The target was a peptidylprolyl isomerase from Mesangiospermae.

Target sequence: MQREKGTEAVVAPLPASSHLCRRRHTSRCHRCRCSLSSQPLGVVAPLTVSFDIASGVEKESWDMSTPEKIEAAGKKKEDGNALFKAGKYARAAKRYEKAVKYIEYDSSFGEEEKKQAKALKVACNLNDAACKLKLKEYKQAEKLCTKVLELESRNVKALYRRAQAYIQLADLDLAEFDIKKALEIDPDNR

Starting minibinder: SMEAKLRRMQRELQALAQSVLDQAMRVQKHGFKDPGDIRMLASLMAQYADLKARVKALKAKIQ

Folding the sequences together gives this model.
Amino acid sequence: MQREKGTEAVVAPLPASSHLCRRRHTSRCHRCRCSLSSQPLGVVAPLTVSFDIASGVEKESWDMSTPEKIEAAGKKKEDGNALFKAGKYARAAKRYEKAVKYIEYDSSFGEEEKKQAKALKVACNLNDAACKLKLKEYKQAEKLCTKVLELESRNVKALYRRAQAYIQLADLDLAEFDIKKALEIDPDNR
Amino acid sequence: SMEAKLRRMQRELQALAQSVLDQAMRVQKHGFKDPGDIRMLASLMAQYADLKARVKALKAKIQ
Repeated sequence: MQREKGTEAVVAPLPASSHLCRRRHTSRCHRCRCSLSSQPLGVVAPLTVSFDIASGVEKESWDMSTPEKIEAAGKKKEDGNALFKAGKYARAAKRYEKAVKYIEYDSSFGEEEKKQAKALKVACNLNDAACKLKLKEYKQAEKLCTKVLELESRNVKALYRRAQAYIQLADLDLAEFDIKKALEIDPDNR
Repeated sequence: SMEAKLRRMQRELQALAQSVLDQAMRVQKHGFKDPGDIRMLASLMAQYADLKARVKALKAKIQ
């Protein structure tokens, strides 16, 4: 999972407090949607049992452990990649945006996990920017590239994609700056 | 008219900026190893700088 195509490692757990439902909860807890899903009669499945499994809907991020967030972000990124290859750029963009949402709150992540989350955010925002360029949403492409550059100031792909957006917006001085910056970056240090 | 000339030159400048970007990406992909690609990039950047200066001068005359 470490190889770019791109950068995709995923990181670390949801903070423990993100699951606020009391596990000793009475059978009438509606907040968690913990359908006691039908398991054998009389067993309150300690597994707070499969939040949202019966709905078939993806879990909300506050209900997820960190491994689940990492896996979900990675899967959404791959869904986006497939849609991008199929030319379905608006749908691909939504998948990349969803991927980022799974890992956007990483303050409780361990050091390696933060590194993995950062790599996924960079890859997804870059790919989302490529979608926005295809959709001619140049202002949004610029904003996504700027987010990438806040995480990796020497990201050559982000500089070139932001320059493309700036050219289409007729902000030619800003495009020139990004192009010159990218050209100063040593290919061996990219 | 001078305004029409300005608009034409601005479109040309935008197209030239695109050419600079495309060539920059080619040079980057090749790792700065092809002297011909580097010379072409330098030529396009010089053309861009010249046209940009001419656009600025024409804008000043109109205003």

All structures and outcomes here were computed, with each verdict resting on a predicted interface rather than an experiment.

The first mutant changed binder Arg26 to Ile in helix 1 and Gly36 to Asp in helix 2. Neither original residue had a steady contact with the target. Predicted binding was much weaker. The new side chains made no lasting contact either, and binder Ala24 stopped packing against target Tyr160, for reasons the contacts left unclear.

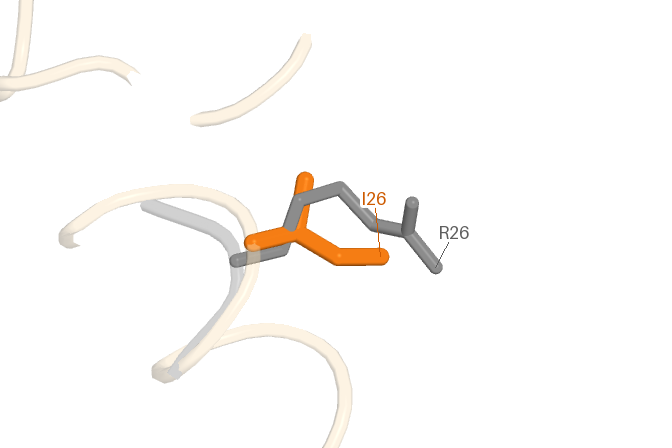
Arg26 to Ile, with the old side chain gray and the new one orange; target residues, otherwise blue, are too distant to appear. Here and below, any dashes link polar atoms that lie close in one sampled model; the description keeps to bonds found in a majority of the models.

Gln18 to Glu and Gln28 to Met came next, both in helix 1. Gln18 had hydrogen-bonded to target Gln164, while Gln28 had touched target Val156 and Tyr160 and hydrogen-bonded to the latter. The pair was predicted to diminish binding sharply. The binder sat differently, with Glu18 disengaged and Met28 against target Gln164, suggesting that the original hydrogen bonds had helped position the helix.

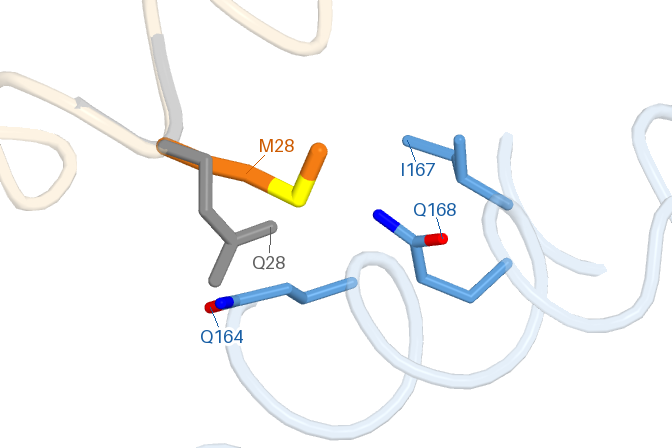
Gln28 to Met in the mutant's pose, with target Gln164, Ile167 and Gln168.

Leu21 to Met was paired with Lys52 to Ser. From helix 1, Leu21 had nestled among target Tyr160, Ala163, Gln164, Ile167 and Ile179; from helix 2, Lys52 had formed salt bridges with target Asp173 and Glu176. This mutant was predicted to bind far more weakly and could not be placed reliably. Serine cannot supply the positive charge, and flexible methionine may have fitted less well than branched leucine.

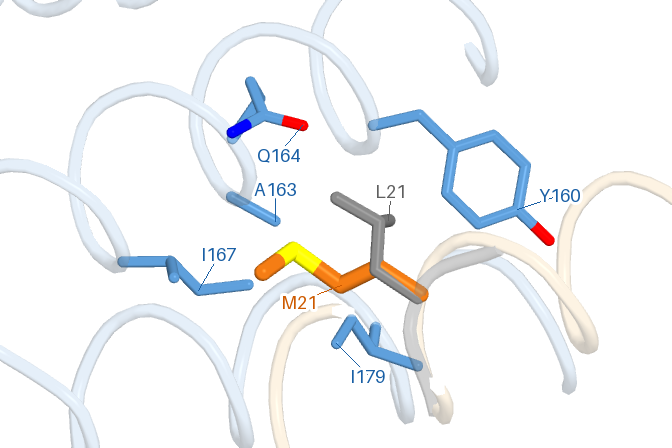
Leu21 to Met, overlaid on the earlier pose among target Tyr160, Ala163, Gln164, Ile167 and Ile179.

Another mutant changed the same enclosed Leu21 to Lys, along with Met25 to Gln one turn away, where methionine had rested on target Tyr160. Predicted binding was much weaker. In a different pose, Lys21 retained only target Ile167, and Gln25 grazed target Gln164 and Gln168. The largely nonpolar site probably disfavored burying a charge.

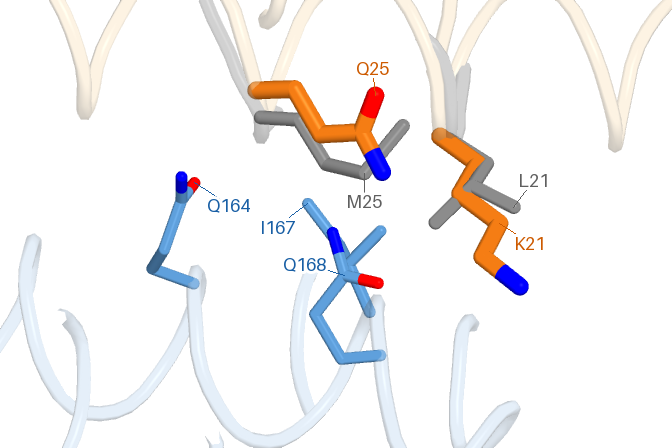
Leu21 to Lys and Met25 to Gln in the mutant's pose, with target Gln164, Ile167 and Gln168.

Ala17 to Lys and Phe32 to Gly altered a helix 1 contact with target Ile167 and a loop contact with target Leu183 and Pro187, respectively. Together they were predicted to diminish binding greatly, and no dependable arrangement emerged. Lysine may have been a poor neighbor for isoleucine, while glycine removed the aromatic ring and could have loosened the loop.

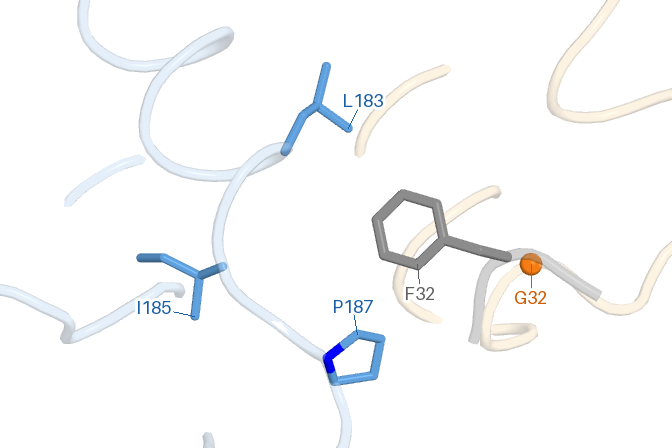
Phe32 to Gly, overlaid on the earlier pose near target Leu183, Ile185 and Pro187.

Ala24 to Arg and Gln28 to Arg replaced two helix 1 partners of target Tyr160. Ala24 had hydrogen-bonded to it through the backbone and lain against both it and target Leu183. The mutant was predicted to bind much more weakly, and its placement was uncertain. Two long, positive side chains plausibly crowded the tyrosine.

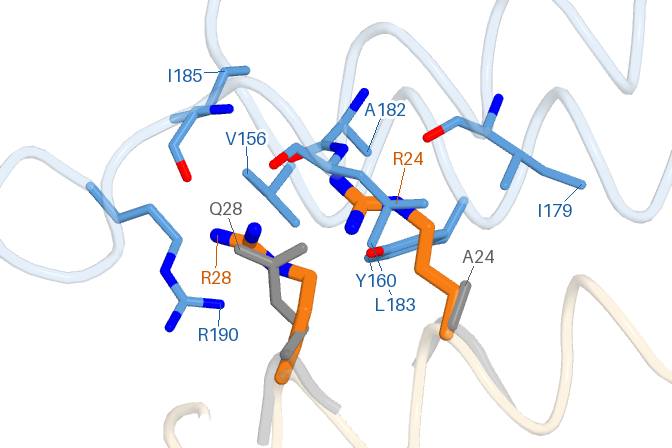
Ala24 to Arg and Gln28 to Arg, overlaid on the earlier pose near target Val156, Tyr160 and Leu183.

Ala24 to Glu revisited that position, together with Met45 to Ala in helix 2, where methionine had leaned on target Lys180. Predicted binding was far weaker, with no trustworthy pose. Like arginine, glutamate may have been too large and polar for position 24, although shortening Met45 could also have mattered.

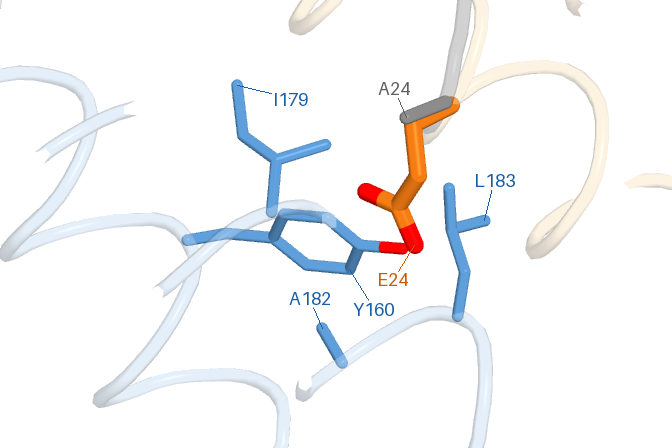
Ala24 to Glu, overlaid on the earlier pose near target Tyr160, Ile179, Ala182 and Leu183.

Ala17 to Gly removed the methyl group touching target Ile167, while Gln28 to Ile replaced the amide bonded to target Tyr160. These substitutions were predicted to diminish binding substantially. The binder adopted another pose, leaving Gly17 without a steady partner and Ile28 against target Gln164 and Ile167. Glycine's tendency to destabilize helices and isoleucine's lack of a polar group were both plausible causes.

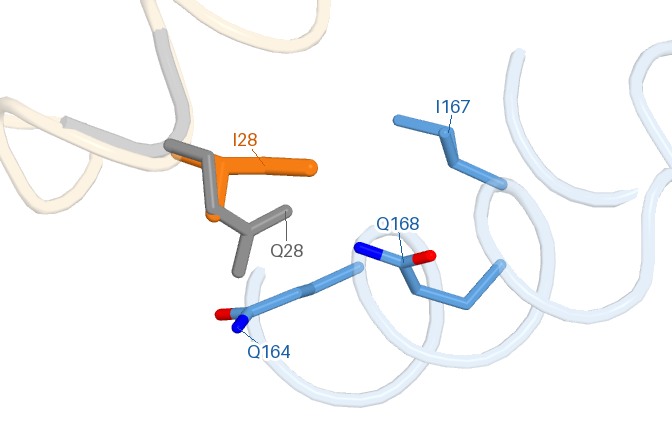
Gln28 to Ile in the mutant's pose, with target Gln164, Ile167 and Gln168.

The starting design, still the current lead, next received Ala17 to Leu beside target Ile167 and Leu41 to Met in helix 2, against target Leu183. Predicted binding was stronger, and both substitutions were carried forward. Leu17 reached target Leu172 and Ile179 as well as Ile167. Met41 kept the contact with target Leu183 and binder Met45 joined it there, though binder Phe32 left target Leu183 and Pro187. Fuller coverage of the hydrophobic patch by Leu17 was a likely contributor, but neither substitution was tested alone.

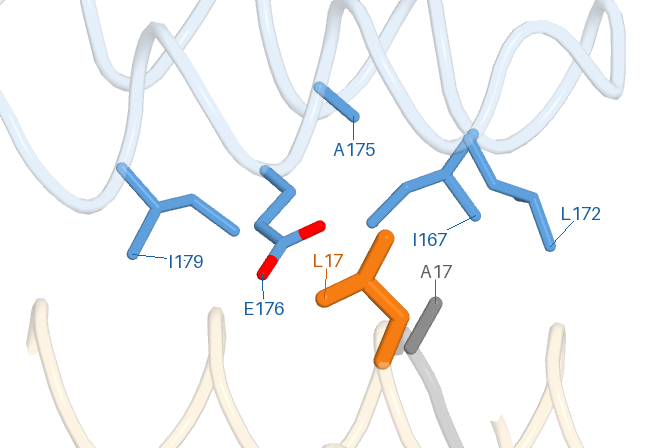
Ala17 to Leu, with target Ile167, Leu172, Ala175, Glu176 and Ile179.

In helix 1 of the current lead, Leu13 to Tyr and Gln18 to Leu changed residues that had touched target Leu172 and hydrogen-bonded to target Gln164, respectively. This mutant was predicted to bind far more weakly. Tyr13 stayed on target Leu172, and Leu18 met target Ile167. Binder Tyr48 gained a hydrogen bond to target Glu176, but binder Met45 lost its packing, and binder Lys52 lost its salt bridge to target Asp173 and approached target Lys180. The lost contacts and repulsion between lysines may have outweighed the gains.

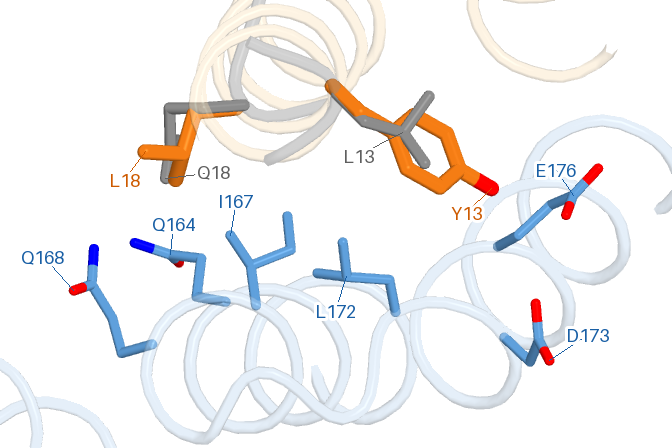
Leu13 to Tyr and Gln18 to Leu, with target residues including Gln164, Ile167 and Leu172.

Phe32 to His was combined with Met41 to Asn. In the current lead, the loop's Phe32 only brushed target Asp188, and Met41 lay on target Leu183. Predicted binding was essentially unchanged, and the pair was not kept. His32 had no steady contact, while Asn41 still touched target Leu183, suggesting that neither position needed a large hydrophobic side chain here.

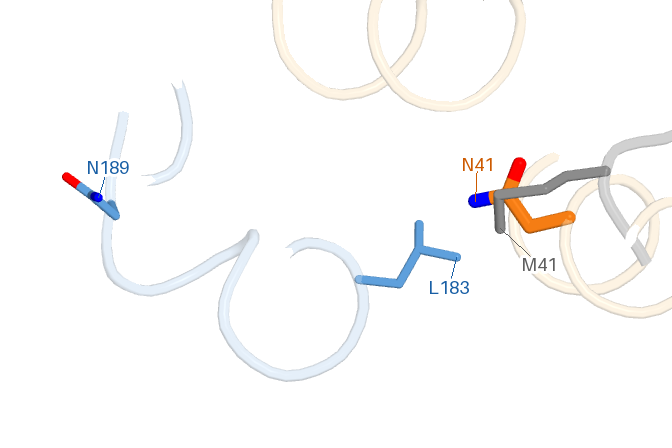
Met41 to Asn, with target Leu183 and Asn189.

Leu17 to Asn changed the residue spanning target Ile167, Leu172 and Ile179, and Ile38 to Gln changed a helix 2 residue with no steady target contact. The pair was predicted to diminish binding severely, leaving the pose unresolved. Asparagine is close to leucine in size but polar, so the result fitted a hydrophobic preference at position 17, though Gln38 might also have disturbed the binder's fold.

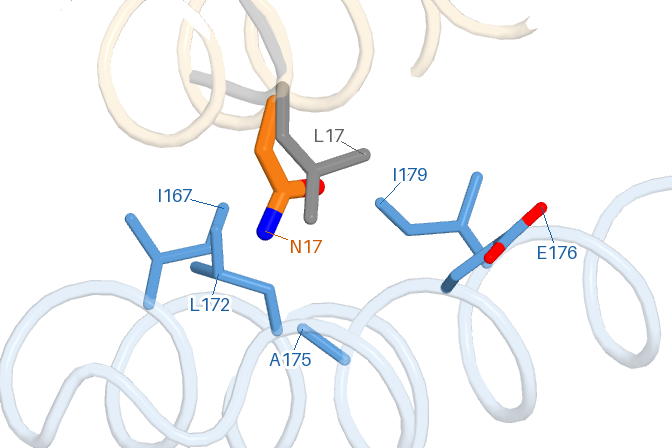
Leu17 to Asn, overlaid on the earlier pose near target Ile167, Leu172 and Ile179.

Gln28 to His was tried with Gly36 to Asp. In the current lead, Gln28 lay against target Tyr160 and Asp186, and Gly36 had no steady partner. The mutant was predicted to bind more tightly and became the current lead with both substitutions. His28 packed against target Val156 and Tyr160, hydrogen-bonding to that tyrosine and to the backbone of target Ala182 and Ile185. Binder Phe32 regained target Pro187. Histidine's compact, polar ring seemed suited to packing and hydrogen bonding at once. Asp36 made no lasting contact, but an indirect contribution could not be excluded.

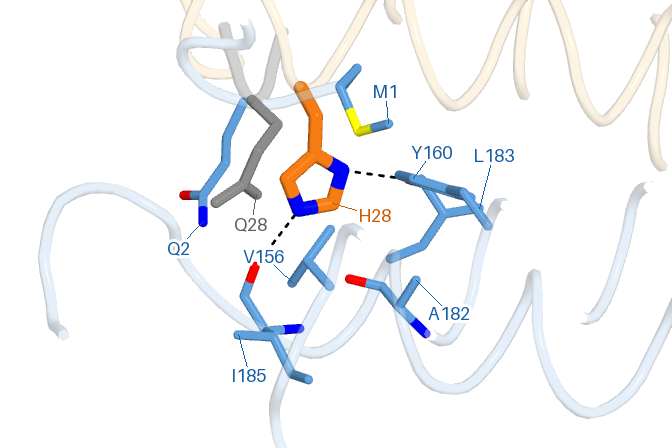
Gln28 to His, with target residues including Val156, Tyr160, Ala182 and Ile185.

His28 to Ser then replaced that well-connected ring, alongside Lys29 to Glu at a loop position without steady target contact. Predicted binding stayed about the same, and the current lead was retained. Ser28 touched target Tyr160 and hydrogen-bonded to target Asp186 and Arg190, while Glu29 remained free. Binder Gln18 gained target Ile167 and Gln168, and binder Phe32 gained target Asp186, but binder Ala24 lost its backbone hydrogen bond. The new interactions apparently offset those given up.

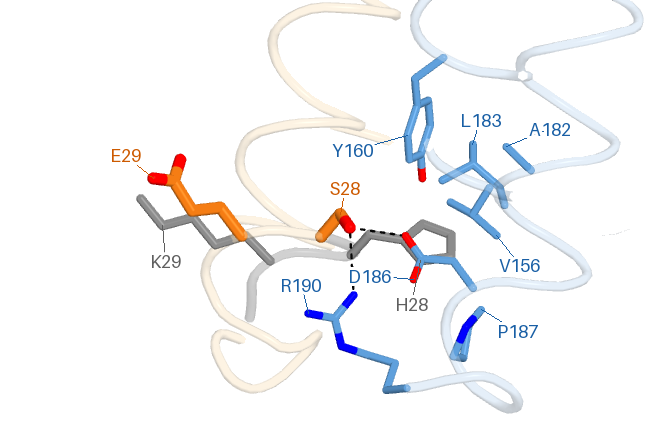
His28 to Ser and Lys29 to Glu, with target residues including Tyr160, Asp186 and Arg190.

Gln18 to Ser shortened the hydrogen-bond partner of target Gln164, and Tyr48 to Ile replaced the helix 2 ring resting on target Glu176. Predicted binding was much weaker. Ser18 only skimmed target Ile167, and Ile48 scarcely reached target Glu176. The binder shifted, gaining contacts with target Asn189 and Gln164, while its Leu17 and Val20 left target Ile179 and its Ala24 lost the bond to target Tyr160. The longer original side chains may have kept the hydrophobic face aligned.

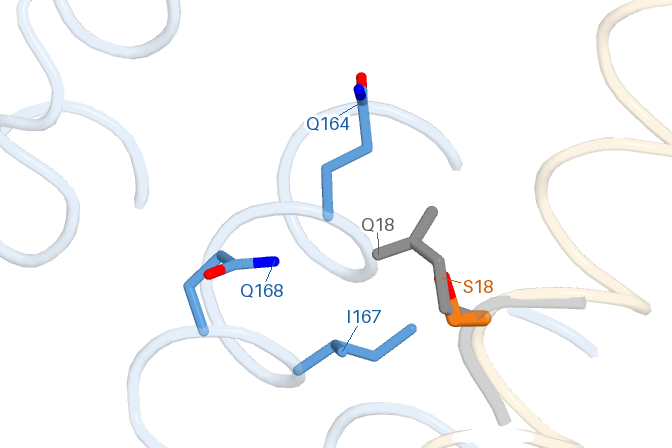
Gln18 to Ser, with target Gln164, Ile167 and Gln168.

The best design overall carried Ala17 to Leu, Gln28 to His, Gly36 to Asp and Leu41 to Met, and was predicted to bind far more tightly than the starting minibinder.

Final sequence: SMEAKLRRMQRELQALLQSVLDQAMRVHKHGFKDPDDIRMMASLMAQYADLKARVKALKAKIQ

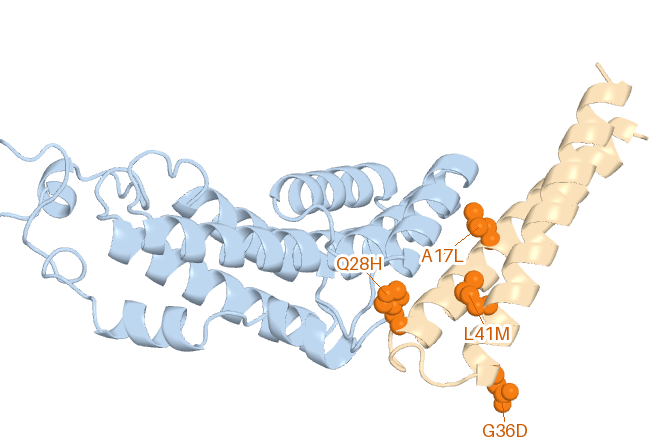
The final complex, with the target pale blue, the binder pale orange and the substituted side chains as orange spheres.

The predictions favored a hydrophobic helix face covering target Tyr160, Ile167, Leu172, Ile179 and Leu183. On the binder, this meant leucine at positions 17 and 21 and a small alanine at 24, flanked by Leu13, Val20 and Met25. Position 28 suited a compact hydrogen-bonding side chain, histidine or serine, while positions 32 and 41 tolerated some polar replacements. Around this core, the favored designs kept binder Gln14 and Gln18 for hydrogen bonds, Met45 and Tyr48 for packing, and a positive Lys52 opposite target Asp173 and Glu176. Because substitutions came in pairs, individual effects remained inferences, but the predictions argued against charges at binder positions 17, 21 and 24, glycine or asparagine at 17, methionine at 21, methionine, isoleucine or arginine at 28, and replacing Gln18.